Variants of a minibinder against a CoA-binding domain-containing protein

The target was a CoA-binding domain-containing protein from Bacteroidota.

Target sequence: MGKTLIIGASSDTGRYSYLAAQELLAYGHEIELIGRKPDVIFGKKIETQKKDFEDIDTVTLYISDKFQPEYYKYVVSLNPRRVIFNPGTENPEFEELLIQNDIHVEEACTLVMLKTGQY

Starting binder sequence: RAKEIIEIAERGGEDAEAAYIDLAVEAKRGNVSEEVKRRVRRLYRRAKKERLWARKIYAKQIIGEFN

Computed backbone of the complex, before any changes:
Amino acid sequence: MGKTLIIGASSDTGRYSYLAAQELLAYGHEIELIGRKPDVIFGKKIETQKKDFEDIDTVTLYISDKFQPEYYKYVVSLNPRRVIFNPGTENPEFEELLIQNDIHVEEACTLVMLKTGQY
Amino acid sequence: RAKEIIEIAERGGEDAEAAYIDLAVEAKRGNVSEEVKRRVRRLYRRAKKERLWARKIYAKQIIGEFN
Repeated sequence: MGKTLIIGASSDTGRYSYLAAQELLAYGHEIELIGRKPDVIFGKKIETQKKDFEDIDTVTLYISDKFQPEYYKYVVSLNPRRVIFNPGTENPEFEELLIQNDIHVEEACTLVMLKTGQY
Repeated sequence: RAKEIIEIAERGGEDAEAAYIDLAVEAKRGNVSEEVKRRVRRLYRRAKKERLWARKIYAKQIIGEFN
């Protein structure tokens, strides 16, 4: 069982990316975190650079489409099974690139997926 | 209970996103009437028409639990 990478991680407890990190761990998933501000939440470091993580099964996006282009090559290089576009992060250009590289694309709220057993 | 949740989602205020998430859970549990299902489908259609992409995703996920 591979890890989930959250892009757009935050230590702000009012952010859905924070809640997603919390719930992913509560459901027994391992996580890695990339965000704008360095911090440590739930014992995991929020990386501010594109670290070459191993064993990423799922990338879940919490950044808007305008901030996504710098991640195109990086996410493809991680070769995850899937990328989840949470509400407000939709990006047809990135979705097409992922499909062309045989990466599954899902437009869904990660919290809903976890709470309904579809993660 | 689901009727109260959908009213919050329909109002579209700051609690709407939490209401969508809660409503998906209620739908998974089978706790949504045909009236609530119809109102969620209406929310989906309105979100598509008004280009409210985030609400479209939420509503679509809830509809997926109706199966």

All structures and effects on binding described here were computed predictions, not measurements.

Trial 1 applied I21M+K28R to the starting binder. In its second helix, Ile21 lay against target Tyr16, Cys109, Leu111, Val112 and Lys115, and Lys28 against target Thr116. The variant ranked far lower than the start. It could not be placed reliably on the target, so no new contacts could be assigned. Flexible methionine may have fitted this largely nonpolar patch less well than branched isoleucine, but the two edits were not separated.

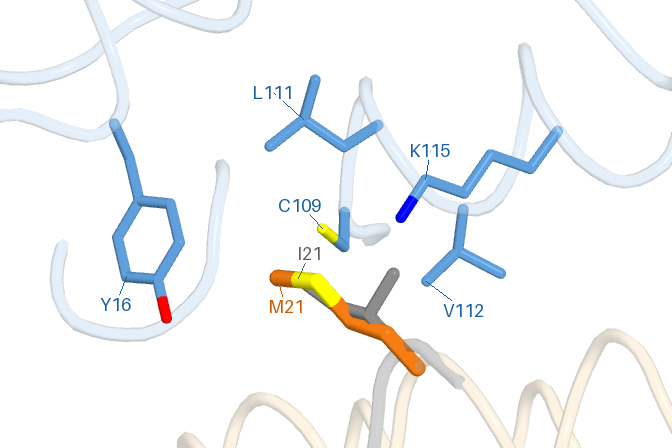
Binder edit I21M near target Tyr16, Leu111 and Val112, with the old side chain gray, the new one orange and target residues blue. Here and below, any dashes link polar atoms that lie close in one sampled model; the text counts only contacts that most of the models share.

Trial 2 made E65D in the binder's fourth helix, where Glu65 touched and hydrogen-bonded to target Thr116. The ranking was essentially unchanged, and the start remained the current lead. The shorter Asp65 had no stable partner and the binder shifted, losing some contacts while its Asp22 gained a salt bridge to target Lys115. The gains may have offset the losses.

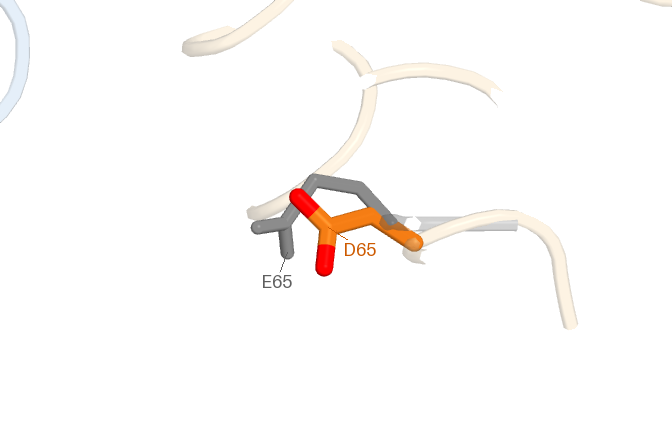
Binder edit E65D, with the old binder overlaid on the new pose and no target residue near enough to draw.

In trial 3, E65L replaced the same glutamate, the hydrogen-bond partner of target Thr116. This design ranked higher and became the current lead. Leu65 still rested against Thr116, without the hydrogen bond. Leucine may have suited the threonine's methyl group while avoiding the cost of partly burying a charge.

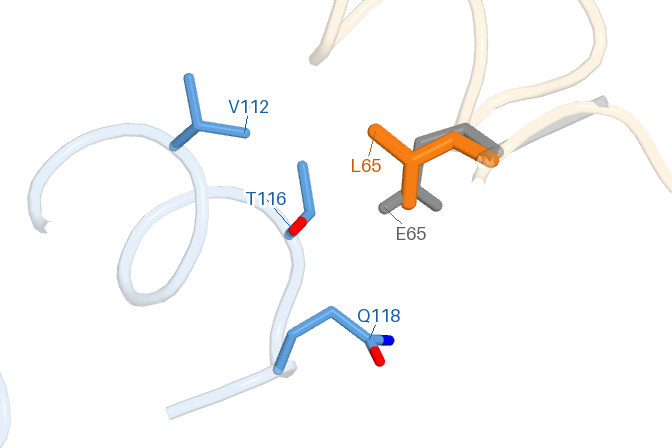
Binder edit E65L with target Val112, Thr116 and Gln118.

Trial 4 added E17P+W53G. Glu17, in the binder's second helix, contacted target Tyr16, while Trp53, in the fourth, only grazed target Glu90. The pair ranked higher and was carried forward with E65L. Pro17 lay against Tyr16, and Gly53 remained marginal to the interface. Proline's ring may have been a better partner for the aromatic side chain, although removal of the tryptophan could also have contributed.

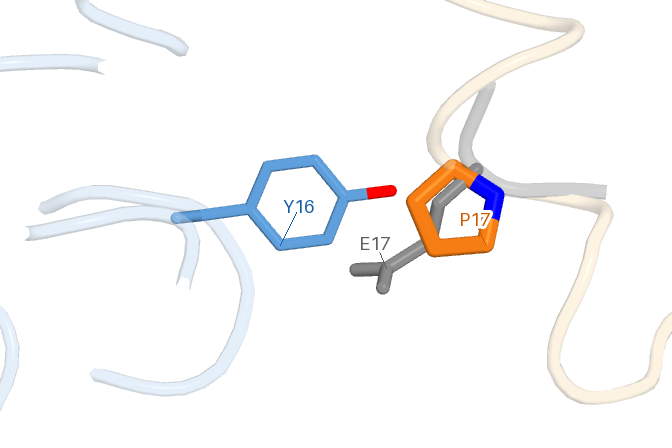
Binder edit E17P beside target Tyr16.

Trial 5 tested I21M+Q61V. Binder Ile21 occupied the patch around target Leu111 and Val112. Gln61, in the binder's fourth helix, touched target Ala108, Cys109 and Val112 and hydrogen-bonded to the Cys109 backbone. The result ranked far below the current lead. The binder moved, with Met21 retaining only target Tyr16 and Leu111 and Val61 meeting target Pro87 instead. Valine's side chain cannot form a hydrogen bond, and either that loss or the reduced packing at position 21 could have been responsible.

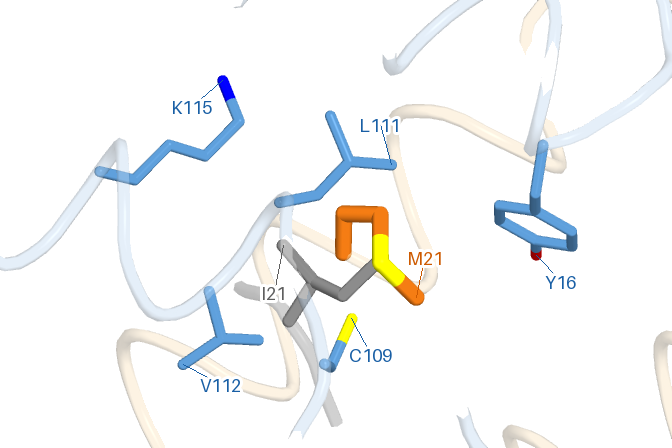
Binder edit I21M among target Tyr16, Cys109, Leu111, Val112 and Lys115.

Trial 6, I57L+Y58W, changed neighbors in the binder's fourth helix. Ile57 contacted target Pro87, Glu90, Glu107 and Ala108, and Tyr58 contacted target Pro87 and Cys109. This variant ranked lower. Both new residues kept the same partners, but a backbone hydrogen bond in the current lead, between binder Ala54 and target Glu90, disappeared. The altered side-chain shapes may have changed how the helix sat against the target's Pro87 loop.

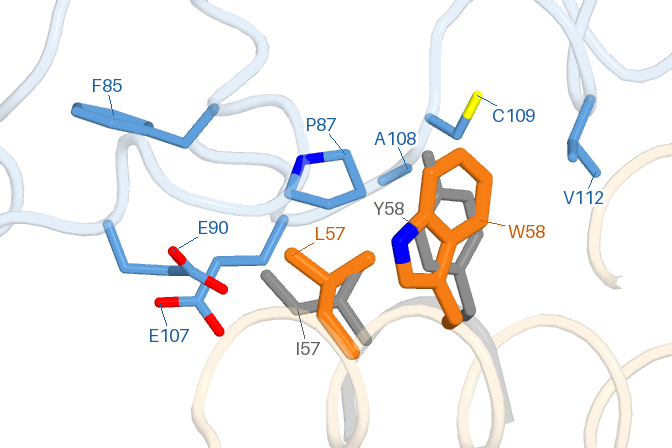
Binder edits I57L+Y58W near target Pro87, Glu90, Glu107, Ala108 and Cys109.

The single edit I57A, in trial 7, shortened the isoleucine that spanned the target's Pro87 loop and the strand carrying Glu107 and Ala108. It ranked lower than the current lead. Ala57 reached only Pro87, and the hydrogen bond between binder Ala54 and target Glu90 was lost. The position appeared to need enough nonpolar bulk to cover both loop and strand.

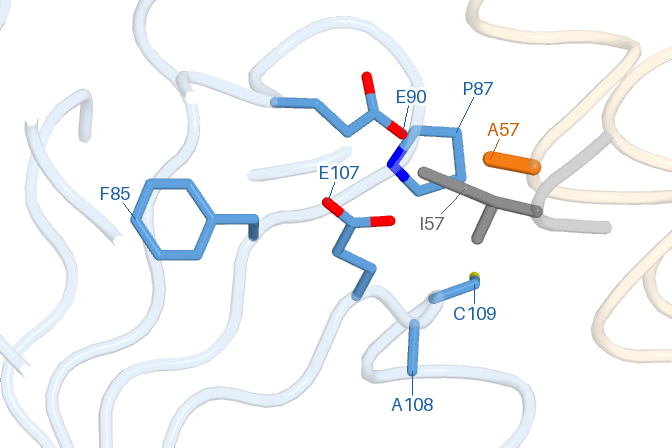
Binder edit I57A with target Pro87, Glu90, Glu107 and Ala108.

Trial 8 introduced K28Q+A54K. Binder Lys28 touched target Thr116, while binder Ala54 sat against target Pro87 and made the backbone hydrogen bond with Glu90. A far lower ranking followed. In a shifted arrangement, Gln28 hydrogen-bonded to target Gln118, Lys54 merely brushed target Tyr16, and binder Ile21 and Ala24 left target Val112. A long, charged lysine may not have fitted the alanine's space, though its effect was not isolated.

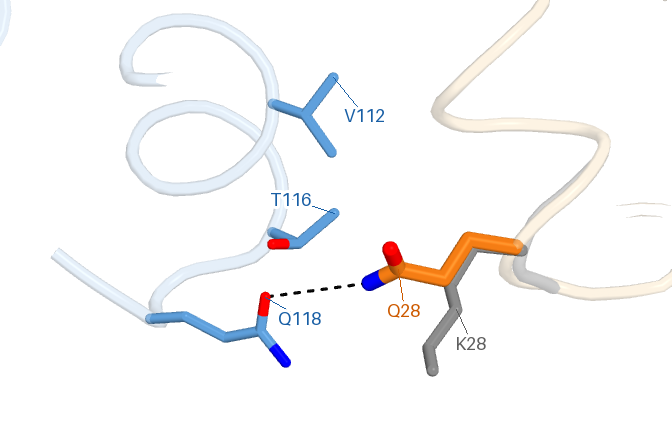
Binder edit K28Q near target Val112, Thr116 and Gln118, with the old binder overlaid on the new pose.

Trial 9 combined A18P+Y58F. Binder Ala18, in the second helix, formed a backbone hydrogen bond with target Tyr16, and binder Tyr58 lay against target Pro87 and Cys109. The combination ranked lower. Phe58 preserved the tyrosine's contacts, but Pro18 hardly reached Tyr16, and binder Ala54 lost its bond to target Glu90. Proline lacks a backbone amide hydrogen, which may have mattered at position 18; the role of the tyrosine hydroxyl was unresolved.

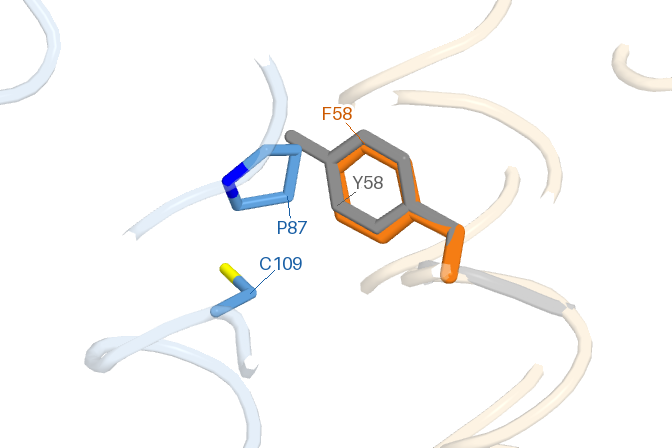
Binder edit Y58F with target Pro87 and Cys109.

In trial 10, A24L+Q61V altered the second-helix alanine facing target Val112 and the glutamine bonded to the target Cys109 backbone. The design ranked far lower. Leu24 still touched Val112 and Val61 met target Pro87, but the binder shifted and its Ile21 lost Cys109 and Val112. Extra bulk at position 24 may have displaced the helix, although the similar outcome of trial 5 also cast suspicion on the shared Q61V.

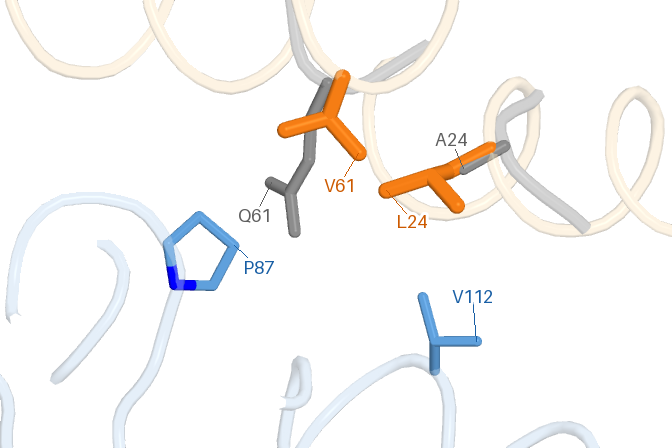
Binder edits A24L+Q61V near target Pro87 and Val112, with the old binder overlaid on the new pose.

Trial 11 made Q61Y alone, replacing the glutamine that contacted target Ala108, Cys109 and Val112. It ranked about level with the current lead, which was retained. Tyr61 lay against target Pro87 and Cys109 without the backbone hydrogen bond. As the binder moved, its Ile21 and Ala24 left target Val112, its Val25 took up that contact, and its Asp22 paired with target Lys115. The hydrogen bond thus seemed dispensable when other contacts compensated.

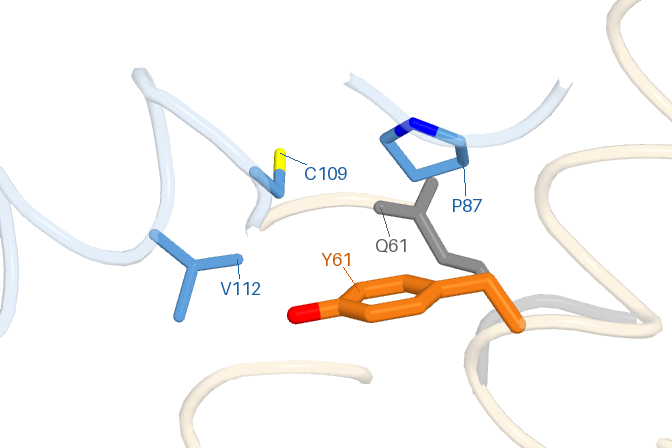
Binder edit Q61Y near target Pro87, Cys109 and Val112, with the old binder overlaid on the new pose.

Trial 12, K28L+Y58L, put leucines in place of the lysine beside target Thr116 and the tyrosine on target Pro87 and Cys109. Together the edits ranked far lower. Leu28 only skimmed target Val112 and Thr116, and Leu58 touched target Tyr16 instead of the tyrosine's partners. Since tryptophan and phenylalanine had both kept those partners, a flat ring probably suited that surface, though K28L may have shared in the decline.

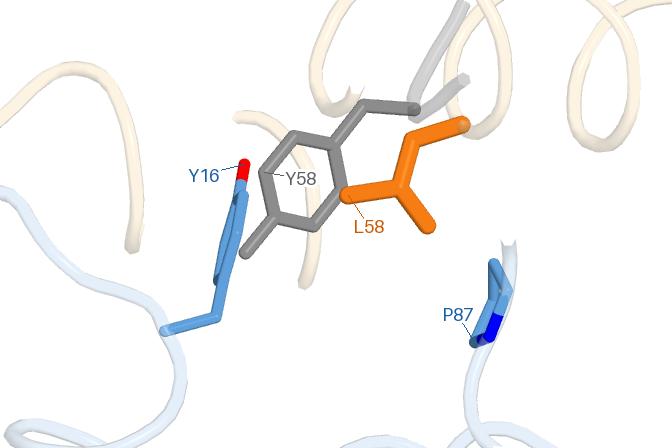
Binder edit Y58L near target Tyr16 and Pro87, with the old binder overlaid on the new pose.

Trial 13 tested A24L+Y58N, at the alanine touching target Val112 and the tyrosine covering target Pro87 and Cys109. The variant ranked far below the current lead, and its position on the target was too uncertain to reveal contacts. Crowding at position 24 and the exchange of an aromatic ring for a small polar amide were both plausible causes.

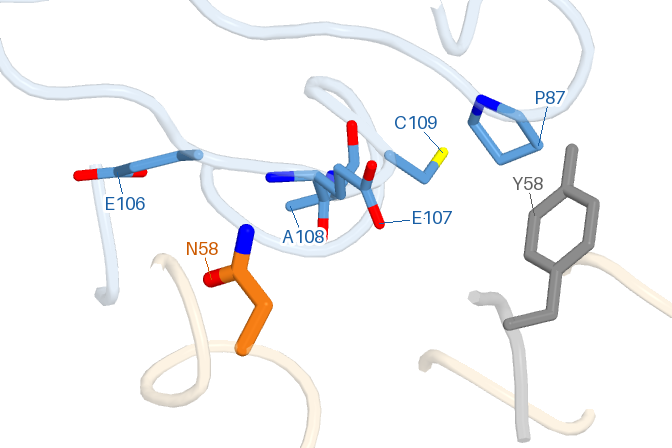
Binder edit Y58N near target Pro87, Ala108 and Cys109, with the variant overlaid on the earlier design's pose.

Trial 14 made A18P by itself, at the alanine whose backbone hydrogen-bonded to target Tyr16. The edit ranked lower. Pro18 lost the bond and kept only a glancing contact, consistent with proline's missing amide hydrogen or its constrained backbone. This edit could therefore have accounted for the outcome of trial 9 without any penalty from Y58F.

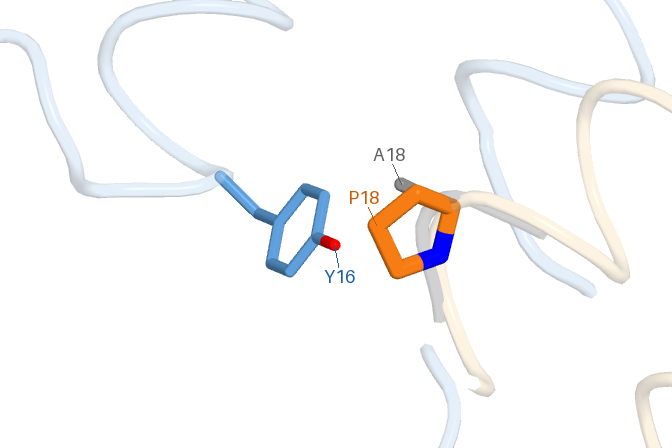
Binder edit A18P beside target Tyr16.

In trial 15, K28R+I57R replaced the lysine at target Thr116 and the isoleucine set among target Pro87, Glu90, Glu107 and Ala108. This pair ranked far lower, and no dependable bound arrangement emerged. Despite the nearby glutamates, arginine may have been too long and polar for position 57. K28R, also present in trial 1, could not be excluded as a cause.

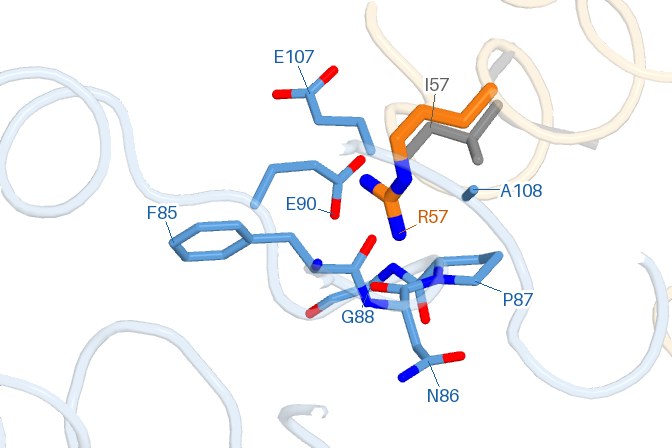
Binder edit I57R near target Pro87, Glu90, Glu107 and Ala108, with the variant overlaid on the earlier design's pose.

Trial 16 made R55D+K56R in the binder's fourth helix, where neither Arg55 nor Lys56 had a persistent target contact. The variant ranked higher and became the current lead. Arg56 formed a salt bridge with target Glu107, while Asp55 had no stable partner and binder Ala54 lost its hydrogen bond to target Glu90, so that bond was evidently not essential. Arginine's longer reach and broad charged group probably favored pairing with the glutamate, although an indirect contribution from R55D remained possible.

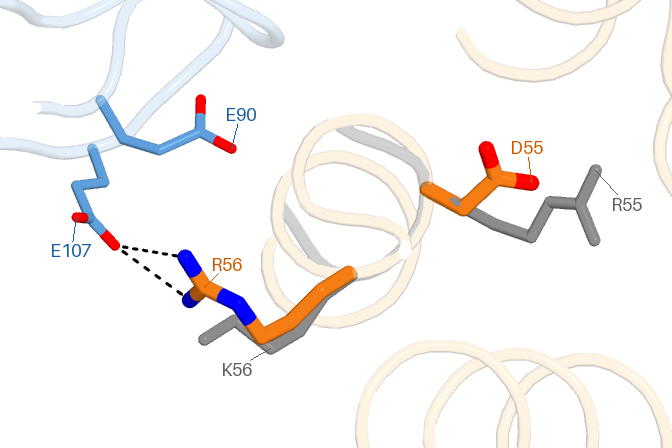
Binder edits R55D+K56R with target Glu90 and Glu107.

The best design overall carried E17P+W53G+R55D+K56R+E65L. It ranked far higher than the start, and its interface was predicted with confidence.

Final binder sequence: RAKEIIEIAERGGEDAPAAYIDLAVEAKRGNVSEEVKRRVRRLYRRAKKERLGADRIYAKQIIGLFN

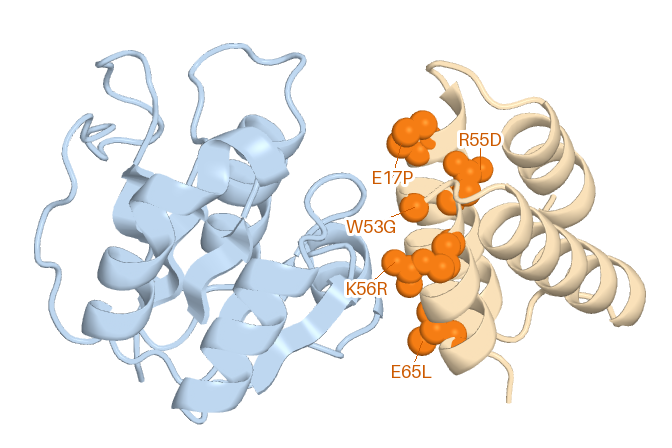
The whole final complex, with the target pale blue, the binder pale orange and side chains that differ from the start as orange spheres.

Overall, the predictions favored largely nonpolar contact from two binder helices. In the second helix, this meant Pro17 and the Ala18 backbone at target Tyr16, branched Ile21 on the patch around target Leu111, small Ala24 at target Val112, and Val25 and Lys28 along target Lys115 and Thr116. In the fourth, it meant small Ala54, bulky nonpolar Ile57 and an aromatic residue at 58 around target Pro87, with leucine at 65 against target Thr116. Polar contacts came from binder Arg56, paired with target Glu107, and binder Gln61, bonded to the target Cys109 backbone, although tyrosine at 61 ranked similarly.

The clearest edits to avoid, each tested alone, were proline at binder position 18 and alanine at 57. On the weaker evidence of paired edits, the predictions also disfavored methionine at 21, larger residues at 24 or 54, replacement of Lys28, arginine at 57, a nonaromatic residue at 58, valine at 61 and the combination I57L+Y58W.